User: What surface does this nanobody cover on its target, a bacterial SDR family oxidoreductase?

Target: MSNFKDQVALITGASSGIGAALAHELAREGANVVLLARRAERLETIASQIDPNGQRVLAIPCDVTKDGELDQAATFARSKFGKIDIVVANAGWSLKGNVENLRVNDYRRLWETNVFGVLSTIYATLDDLKKTQGRLVIISSLTLPVLEERGFLLQRANLLNQTGVRKSRG

Starting binder: QVQLVESGGGLVQPGGSLRLSCAASGFTFTSYEMNWYRQVPGQGLEWVTSISARGDAKYADSVKGRFTVSRDNPKSTVSLQMNSLKPEDTGVYYCMALHLSRLVRQHWGQGTQVTVSS

Backbone model:
């Protein structure tokens, strides 16, 4: 019947992908779900699909990289549902492209979400999980960009022929 | 268009009083919990008080007995009476409207400065 009846699950990165799928599944199994993501309109769509009346769902626009936003989101969750039993740290994204087309600041942005955003989620909810003897699930994608050396894909195919071959610009 | 406009801030001596007001428009005021936050120089944002849609007030320990929050639903205003002010009450005071339905909605004012100095 309901494997998670009356439990409260807080999910970051809840507006798409794995986070949204987990929110739907946990709600279907009887949980109250707290949905965190940056885009309010995407959250509204997911939340209305789960529970149009909003009694078992709370969607909170939240940027896990901004100071205090996770602490505030946890406070809202406690105000509505009284506790937090399950925390799913799923906010994350990955960089793609050649290293020569990326900047150090692109990597800083990645680490803000995928590392420090997860840590902030943990520390904002740790006391709650201790009180409920709850669960912490980390679905963190610490995906570093695929390092593409200049011409690496071509060099993988033409490694033995690297002799002044002029590359196309472009 | 949602607006929250704080007023009533200023300079006051320790032990004095101020009354802050927050005028709201552009949303259904009677369904929102109203909050006061403050930002003290060199510190983060601190919750001060809230008053529910039904009129139930809550206070931070640091202001209990000295501050009183109230709301006037017909006028769409919330007020903060601050008595026995201390230097540590100095900061920018923000009005915030909160609705915890399906989608959390929060609206913030621009803030009003309160300075408690001898």
């Amino acid at each position: 019947m309901s494997n998670f009846k009356d439990q409260v699950a807080l999910i970051t990165g809840a507006s798409s992908g794995i986070g949204a799928a987990l929110a739907h599944e946990l709600a279907r199994e009887g949980a109250n779900v707290v949905l965190l993501a940056r885009r309010a309109e995407r959250l509204e769509t997911i939340a209305s699909q789960i529970d149009p009346n909003g009694q078992r769902v709370l969607a909170i626009p939240c940027d896990v990289t901004k100071d205090g936003e996770l602490d505030q989101a946890a406070t809202f969750a406690r105000s509505k549902f009284g506790k937090i039993d399950i925390v799913v740290a799923n906010a994350g994204w990955s960089l793609k492209g050649n290293v020569e087309n990326l900047r150090v600041n692109d990597y800083r942005r990645l680490w803000e979400t995928n590392v420090f955003g997860v840590l902030s989620t943990i520390y904002a909810t740790l006391d709650d999980l201790k009180k409920t003897q709850g669960r912490l699930v980390i679905i963190s994608s610490l995906t570093l960009p695929v390092l593409e050396e200049r011409g690496f894909l071509l060099q993988r195919a033409n490694l033995l022929n690297q002799t002044g071959v002029r590359k196309s610009r472009g | 268009q949602v607006q929250l406009v704080e007023s009533g801030g200023g300079l006051v001596q320790p032990g004095g009083s101020l009354r802050l007001s927050c005028a709201a428009s552009g949303f259904t005021f009677t369904s929102y919990e109203m909050n006061w936050y403050r930002q003290v120089p060199g510190q983060g944002l601190e919750w001060v008080t809230s008053i529910s849609a039904r009129g139930d007030a809550k206070y931070a320990d640091s202001v209990k007995g000295r501050f009183t929050v109230s709301r006037d639903n017909p006028k769409s205003t919330v007020s903060l009476q601050m008595n026995s002010l201390k230097p540590e009450d100095t900061g920018v005071y923000y009005c915030m409207a909160l609705h915890l339905s399906r989608l959390v909605r929060q609206h913030w004012g621009q803030g009003t400065q309160v300075t408690v100095s001898s």

Model: It covers a strand, V57 to P61, and parts of the neighboring helices and loop, all through its CDR3. Numbering is sequential along each chain, with no antibody scheme. Every structure and binding outcome here is computed rather than measured. Each variant is compared with the template, the best design so far.

User: Binder L103 rests against target A59 and P61. What is the expected effect of L103P?

Model: It is expected to diminish binding greatly. No reliable pose emerges. Proline may distort the backbone between binder R102 and V104, both of which hydrogen-bond to the backbone of target A59.

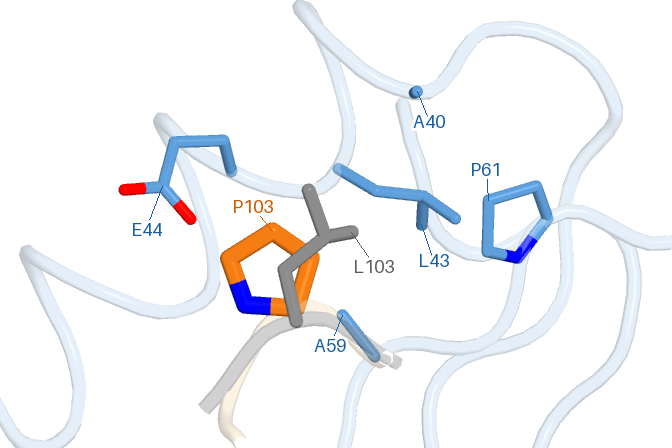
L103P laid onto the template's pose, with the old side chain gray, the new one orange, and target residues including A59 and P61 blue. Each close-up shows one of several predicted models, with close polar atoms joined by dashes; the text follows the consensus of the predictions, so the two can differ.

User: Binder R102 forms a salt bridge with target E44, hydrogen-bonds to the P52 and A59 backbones, and touches A47, S48, P52, G54 and V57. How does R102T compare with the template?

Model: It falls far short in predicted affinity, and its placement is uncertain. Threonine is short and branches near the backbone, so it may fit poorly where arginine stretches along the target.

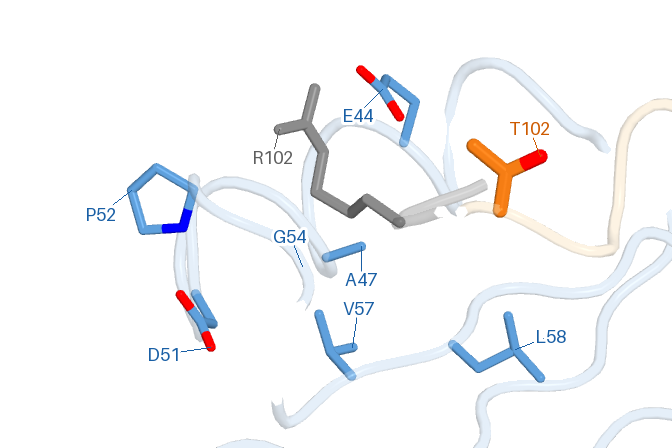
R102T on the template's pose, near target E44, A47, P52 and V57.

User: Binder L98 leans on target F76. Does L98Y improve affinity?

Model: No, predicted affinity drops sharply. There is no dependable pose to inspect, but tyrosine's larger, rigid ring may not fit beside F76.

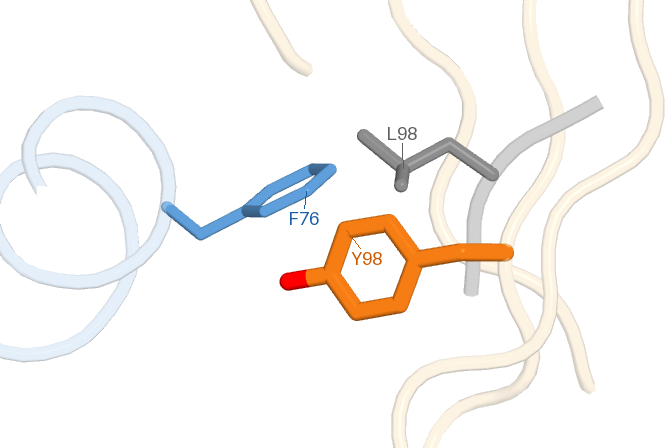
L98Y beside target F76.

User: Suppose R102P replaces the arginine that reaches target E44 and pairs with A59. Would that be an upgrade?

Model: No, a large predicted downgrade, with no settled binding mode. Proline lacks an amide hydrogen and restricts the backbone, which could disrupt the pairing with A59.

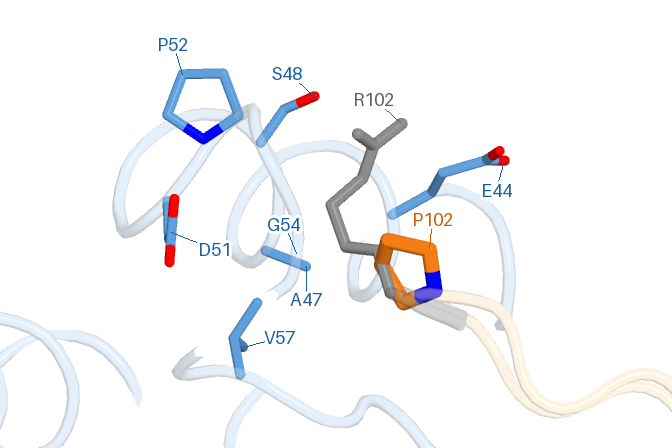
R102P with target E44, A47, S48 and P52.

User: Does L103W, replacing the leucine against target A59 and P61, make a better binder?

Model: No, it is predicted to make a worse one. The tryptophan lies against target E44 instead, and binder R102 loses its salt bridge to that residue. The bulky ring seems to leave leucine's seat and disturb its neighbor.

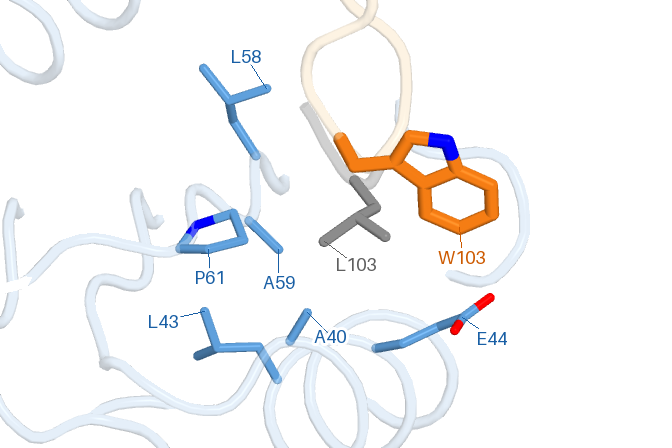
L103W among target E44, A59 and P61.

User: Any binding penalty from R102Y, where arginine runs along target A47 and S48 and pairs with E44?

Model: Yes, a heavy predicted penalty. The binder cannot be placed with confidence. A stiff aromatic ring may be unable to follow the surface as arginine's flexible chain does.

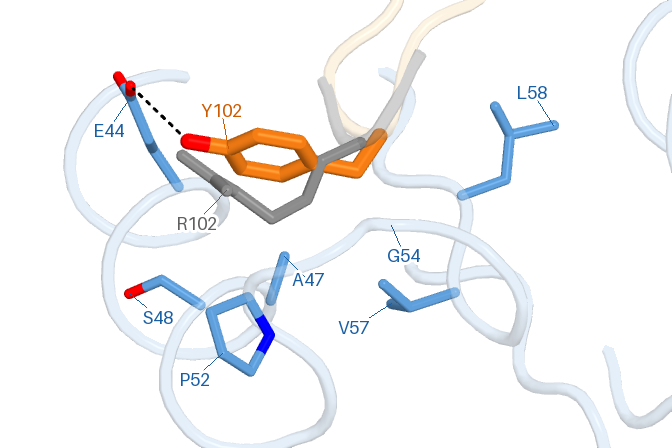
R102Y with target E44, A47, S48 and V57.

User: What is the expected effect of L98N, at the leucine touching target F76?

Model: It is expected to weaken binding greatly, and no trustworthy pose results. Small, polar asparagine is probably a poor partner for a phenyl ring. Together with L98Y, this suggests that both shape and hydrophobicity matter here.

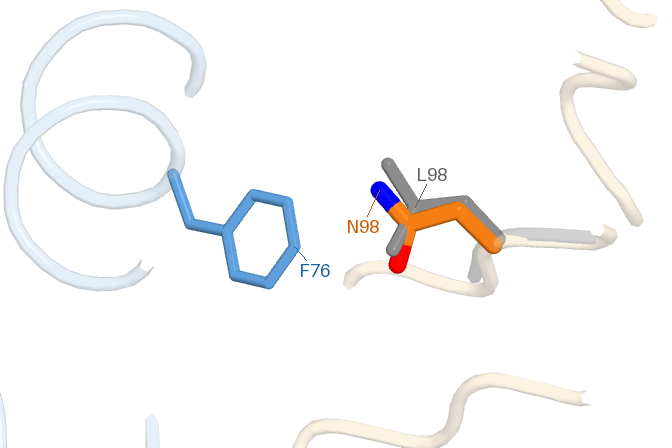
L98N on the template's pose, beside target F76.

User: R102Q removes the charge that pairs with target E44. How does this variant compare with the template?

Model: Its computed affinity falls far short, with no clear pose. Glutamine is flexible, but its shorter chain may put a polar amide where arginine's hydrocarbon portion meets the target.

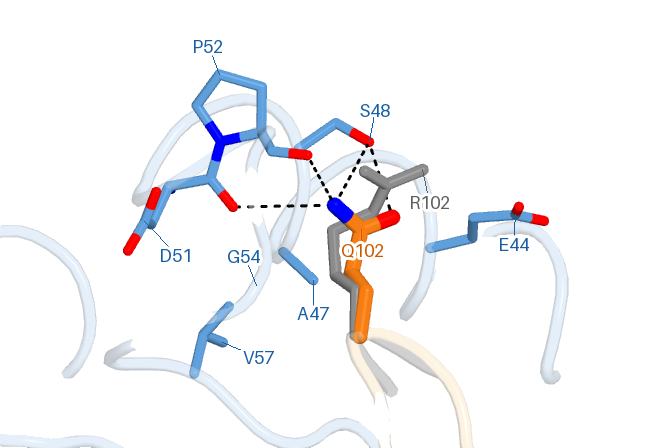
R102Q near target E44, A47, S48 and P52.

User: Does L103R improve affinity over the leucine that contacts target A59 and P61?

Model: No, modelled affinity drops steeply, and the new contacts are uncertain. Those two nonpolar target residues probably suit a compact hydrophobic side chain better than a long, charged one.

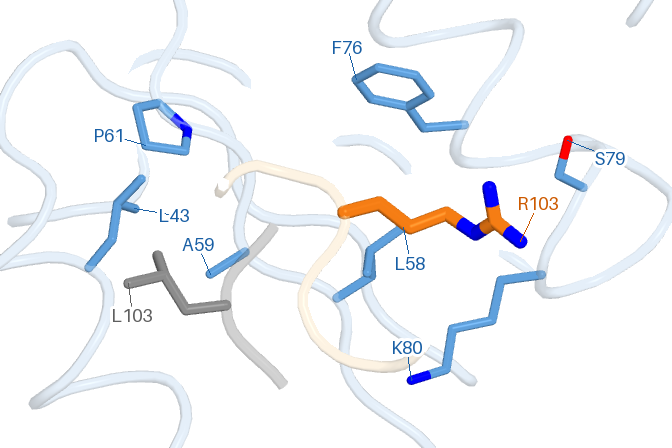
L103R on the template's pose, with target L58, A59, P61 and F76.

User: Suppose R102N replaces the arginine spanning target E44, A47 and P52. Is that an upgrade?

Model: No, a severe downgrade is predicted, without a convincing pose. As with glutamine, a short polar side chain may give up arginine's contacts and offer little nonpolar surface in return.

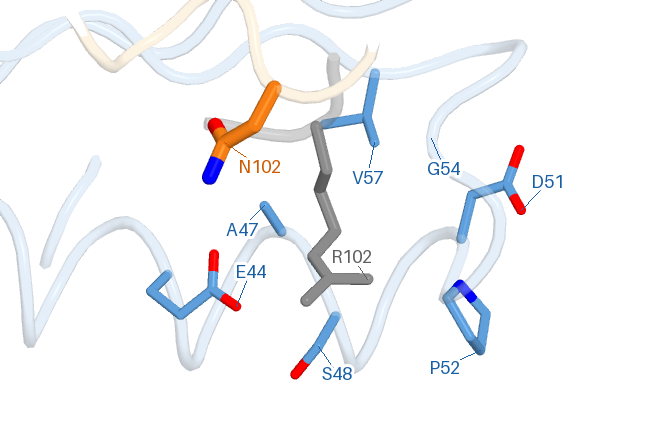
R102N on the template's pose, near target E44, A47 and P52.

User: Binder L100 sits against target L58, F76 and S79. Does L100E make a better binder?

Model: No, a far worse one by prediction. Its position on the target is unresolved. Burying a carboxylate against L58 and F76 would likely cost hydration and sacrifice hydrophobic contact.

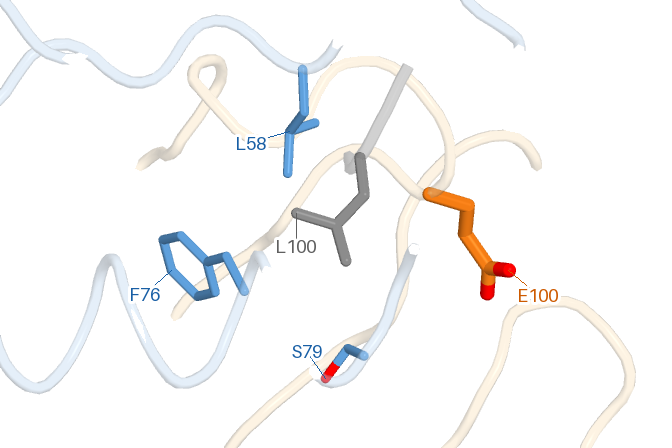
L100E on the template's pose, beside target L58, F76 and S79.

User: Any penalty from R102W, in place of the arginine lying across target A47, G54 and V57?

Model: Yes, a large predicted penalty, and no pose is credible. Like tyrosine, tryptophan may be too broad and rigid for this spot.

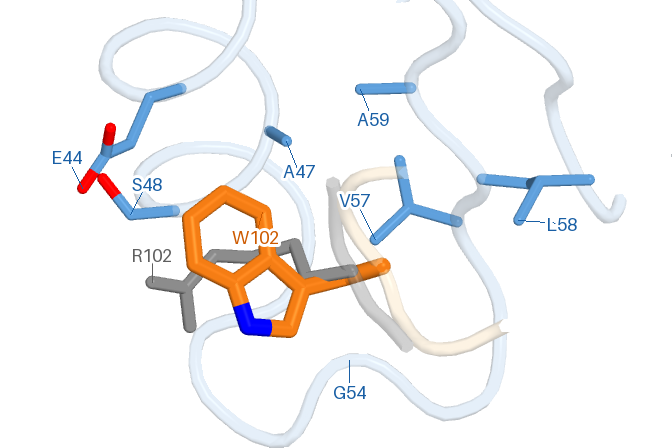
R102W with target E44, A47, G54 and V57.

User: Binder H99 makes no lasting contact with the target. What is the expected effect of H99N?

Model: It is expected to enhance binding, so this variant becomes the template. N99 has no consistent target contact either, and binder R102 stops packing against target P52 while keeping its hydrogen bond there. The contacts do not explain the gain, though asparagine might favor the bound shape of CDR3.

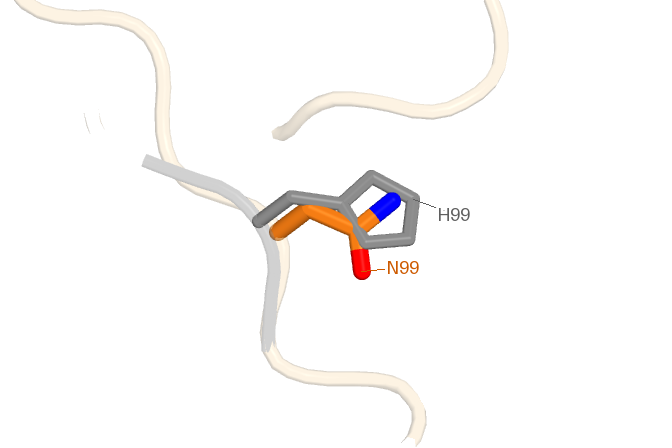
H99N, with no target residue close enough to be drawn.

User: In this template, binder R102 bonds with target E44, P52 and A59 and touches A47, S48, G54 and V57. How does R102L compare?

Model: It closely matches the template in predicted affinity, and R102 is retained. Leucine keeps only the A47 contact and the backbone bond to A59, while binder L103 gains contact with target E44. The salt bridge thus appears dispensable here, perhaps because nonpolar packing compensates. The earlier substitutions at 102 lack N99, however, so the tolerance could reflect the template as well as leucine itself.

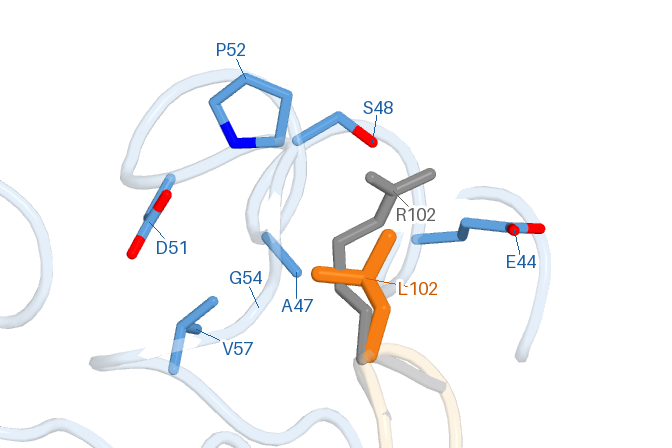
R102L near target E44, A47, S48 and V57.

User: Binder V104 touches target L58, I60 and F76, and its backbone bonds to that of A59. Does V104A improve affinity?

Model: Yes, predicted affinity improves, and A104 joins N99 in the template. Alanine keeps the backbone bond and the I60 contact but gives up L58 and F76. Lost contacts do not account for a gain, although a smaller, unbranched side chain may let the loop settle more easily against the strand.

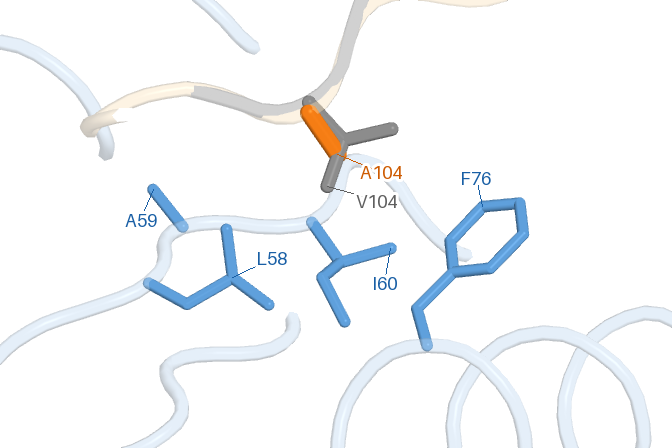
V104A with target L58, A59, I60 and F76.

User: Binder Q106 hydrogen-bonds to target Q72 and, in this template, touches F76. Would swapping in Q106W be an upgrade?

Model: Yes, a predicted upgrade, and it is carried forward. Tryptophan loses the hydrogen bond but lies against target I60, P61, Q72 and F76, while binder L100 gains contact with target K80. Covering this largely nonpolar patch with a broad ring probably outweighs the lost bond.

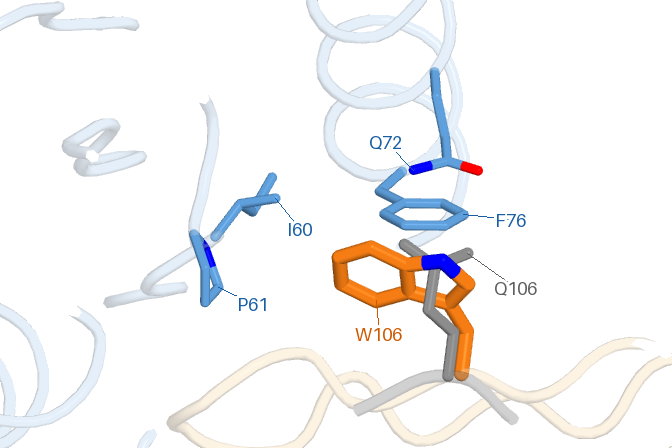
Q106W with target I60, P61, Q72 and F76.

User: Which design is best overall?

Model: The one carrying H99N, V104A and Q106W. It is predicted to bind far better than the starting design, and its interface is modelled with confidence.

Final binder: QVQLVESGGGLVQPGGSLRLSCAASGFTFTSYEMNWYRQVPGQGLEWVTSISARGDAKYADSVKGRFTVSRDNPKSTVSLQMNSLKPEDTGVYYCMALNLSRLARWHWGQGTQVTVSS

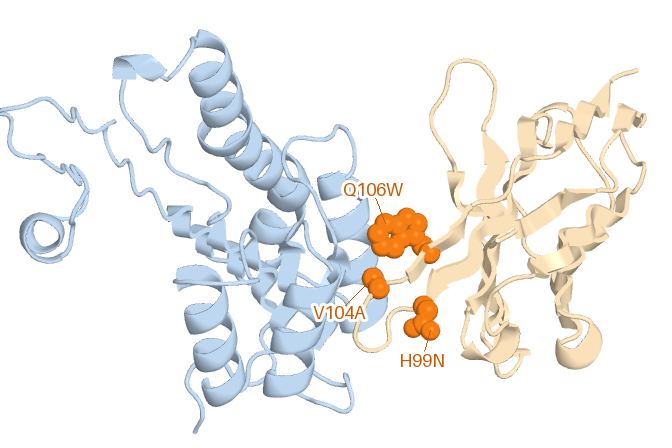
The whole final complex, with the target pale blue, the binder pale orange, and the side chains changed by H99N, V104A and Q106W as orange spheres.

User: What does this target want from a binder?

Model: The predictions favor a CDR3 that pairs with the backbone of target A59 through binder positions 102 and 104, with hydrophobic side chains on either side. Binder M96, L98, L100 and W106 gather around target F76, while binder L103 covers target A40, A59 and P61.

Leucine is preferred over every alternative tried at binder positions 98, 100 and 103. Small alanine is favored at 104 and a large aromatic ring at 106, though tryptophan is assessed only with A104 present. Asparagine is favored over histidine at 99 despite having no steady partner on the target. At 102, arginine reaches target E44 and the P52 backbone, but leucine does about as well alongside N99.

The predictions argue against proline at binder position 102 or 103, against glutamate at 100, arginine at 103 or asparagine at 98, and against bulky aromatic rings at 98, 102 and 103. Threonine, asparagine and glutamine are also disfavored at 102, at least with H99 in place.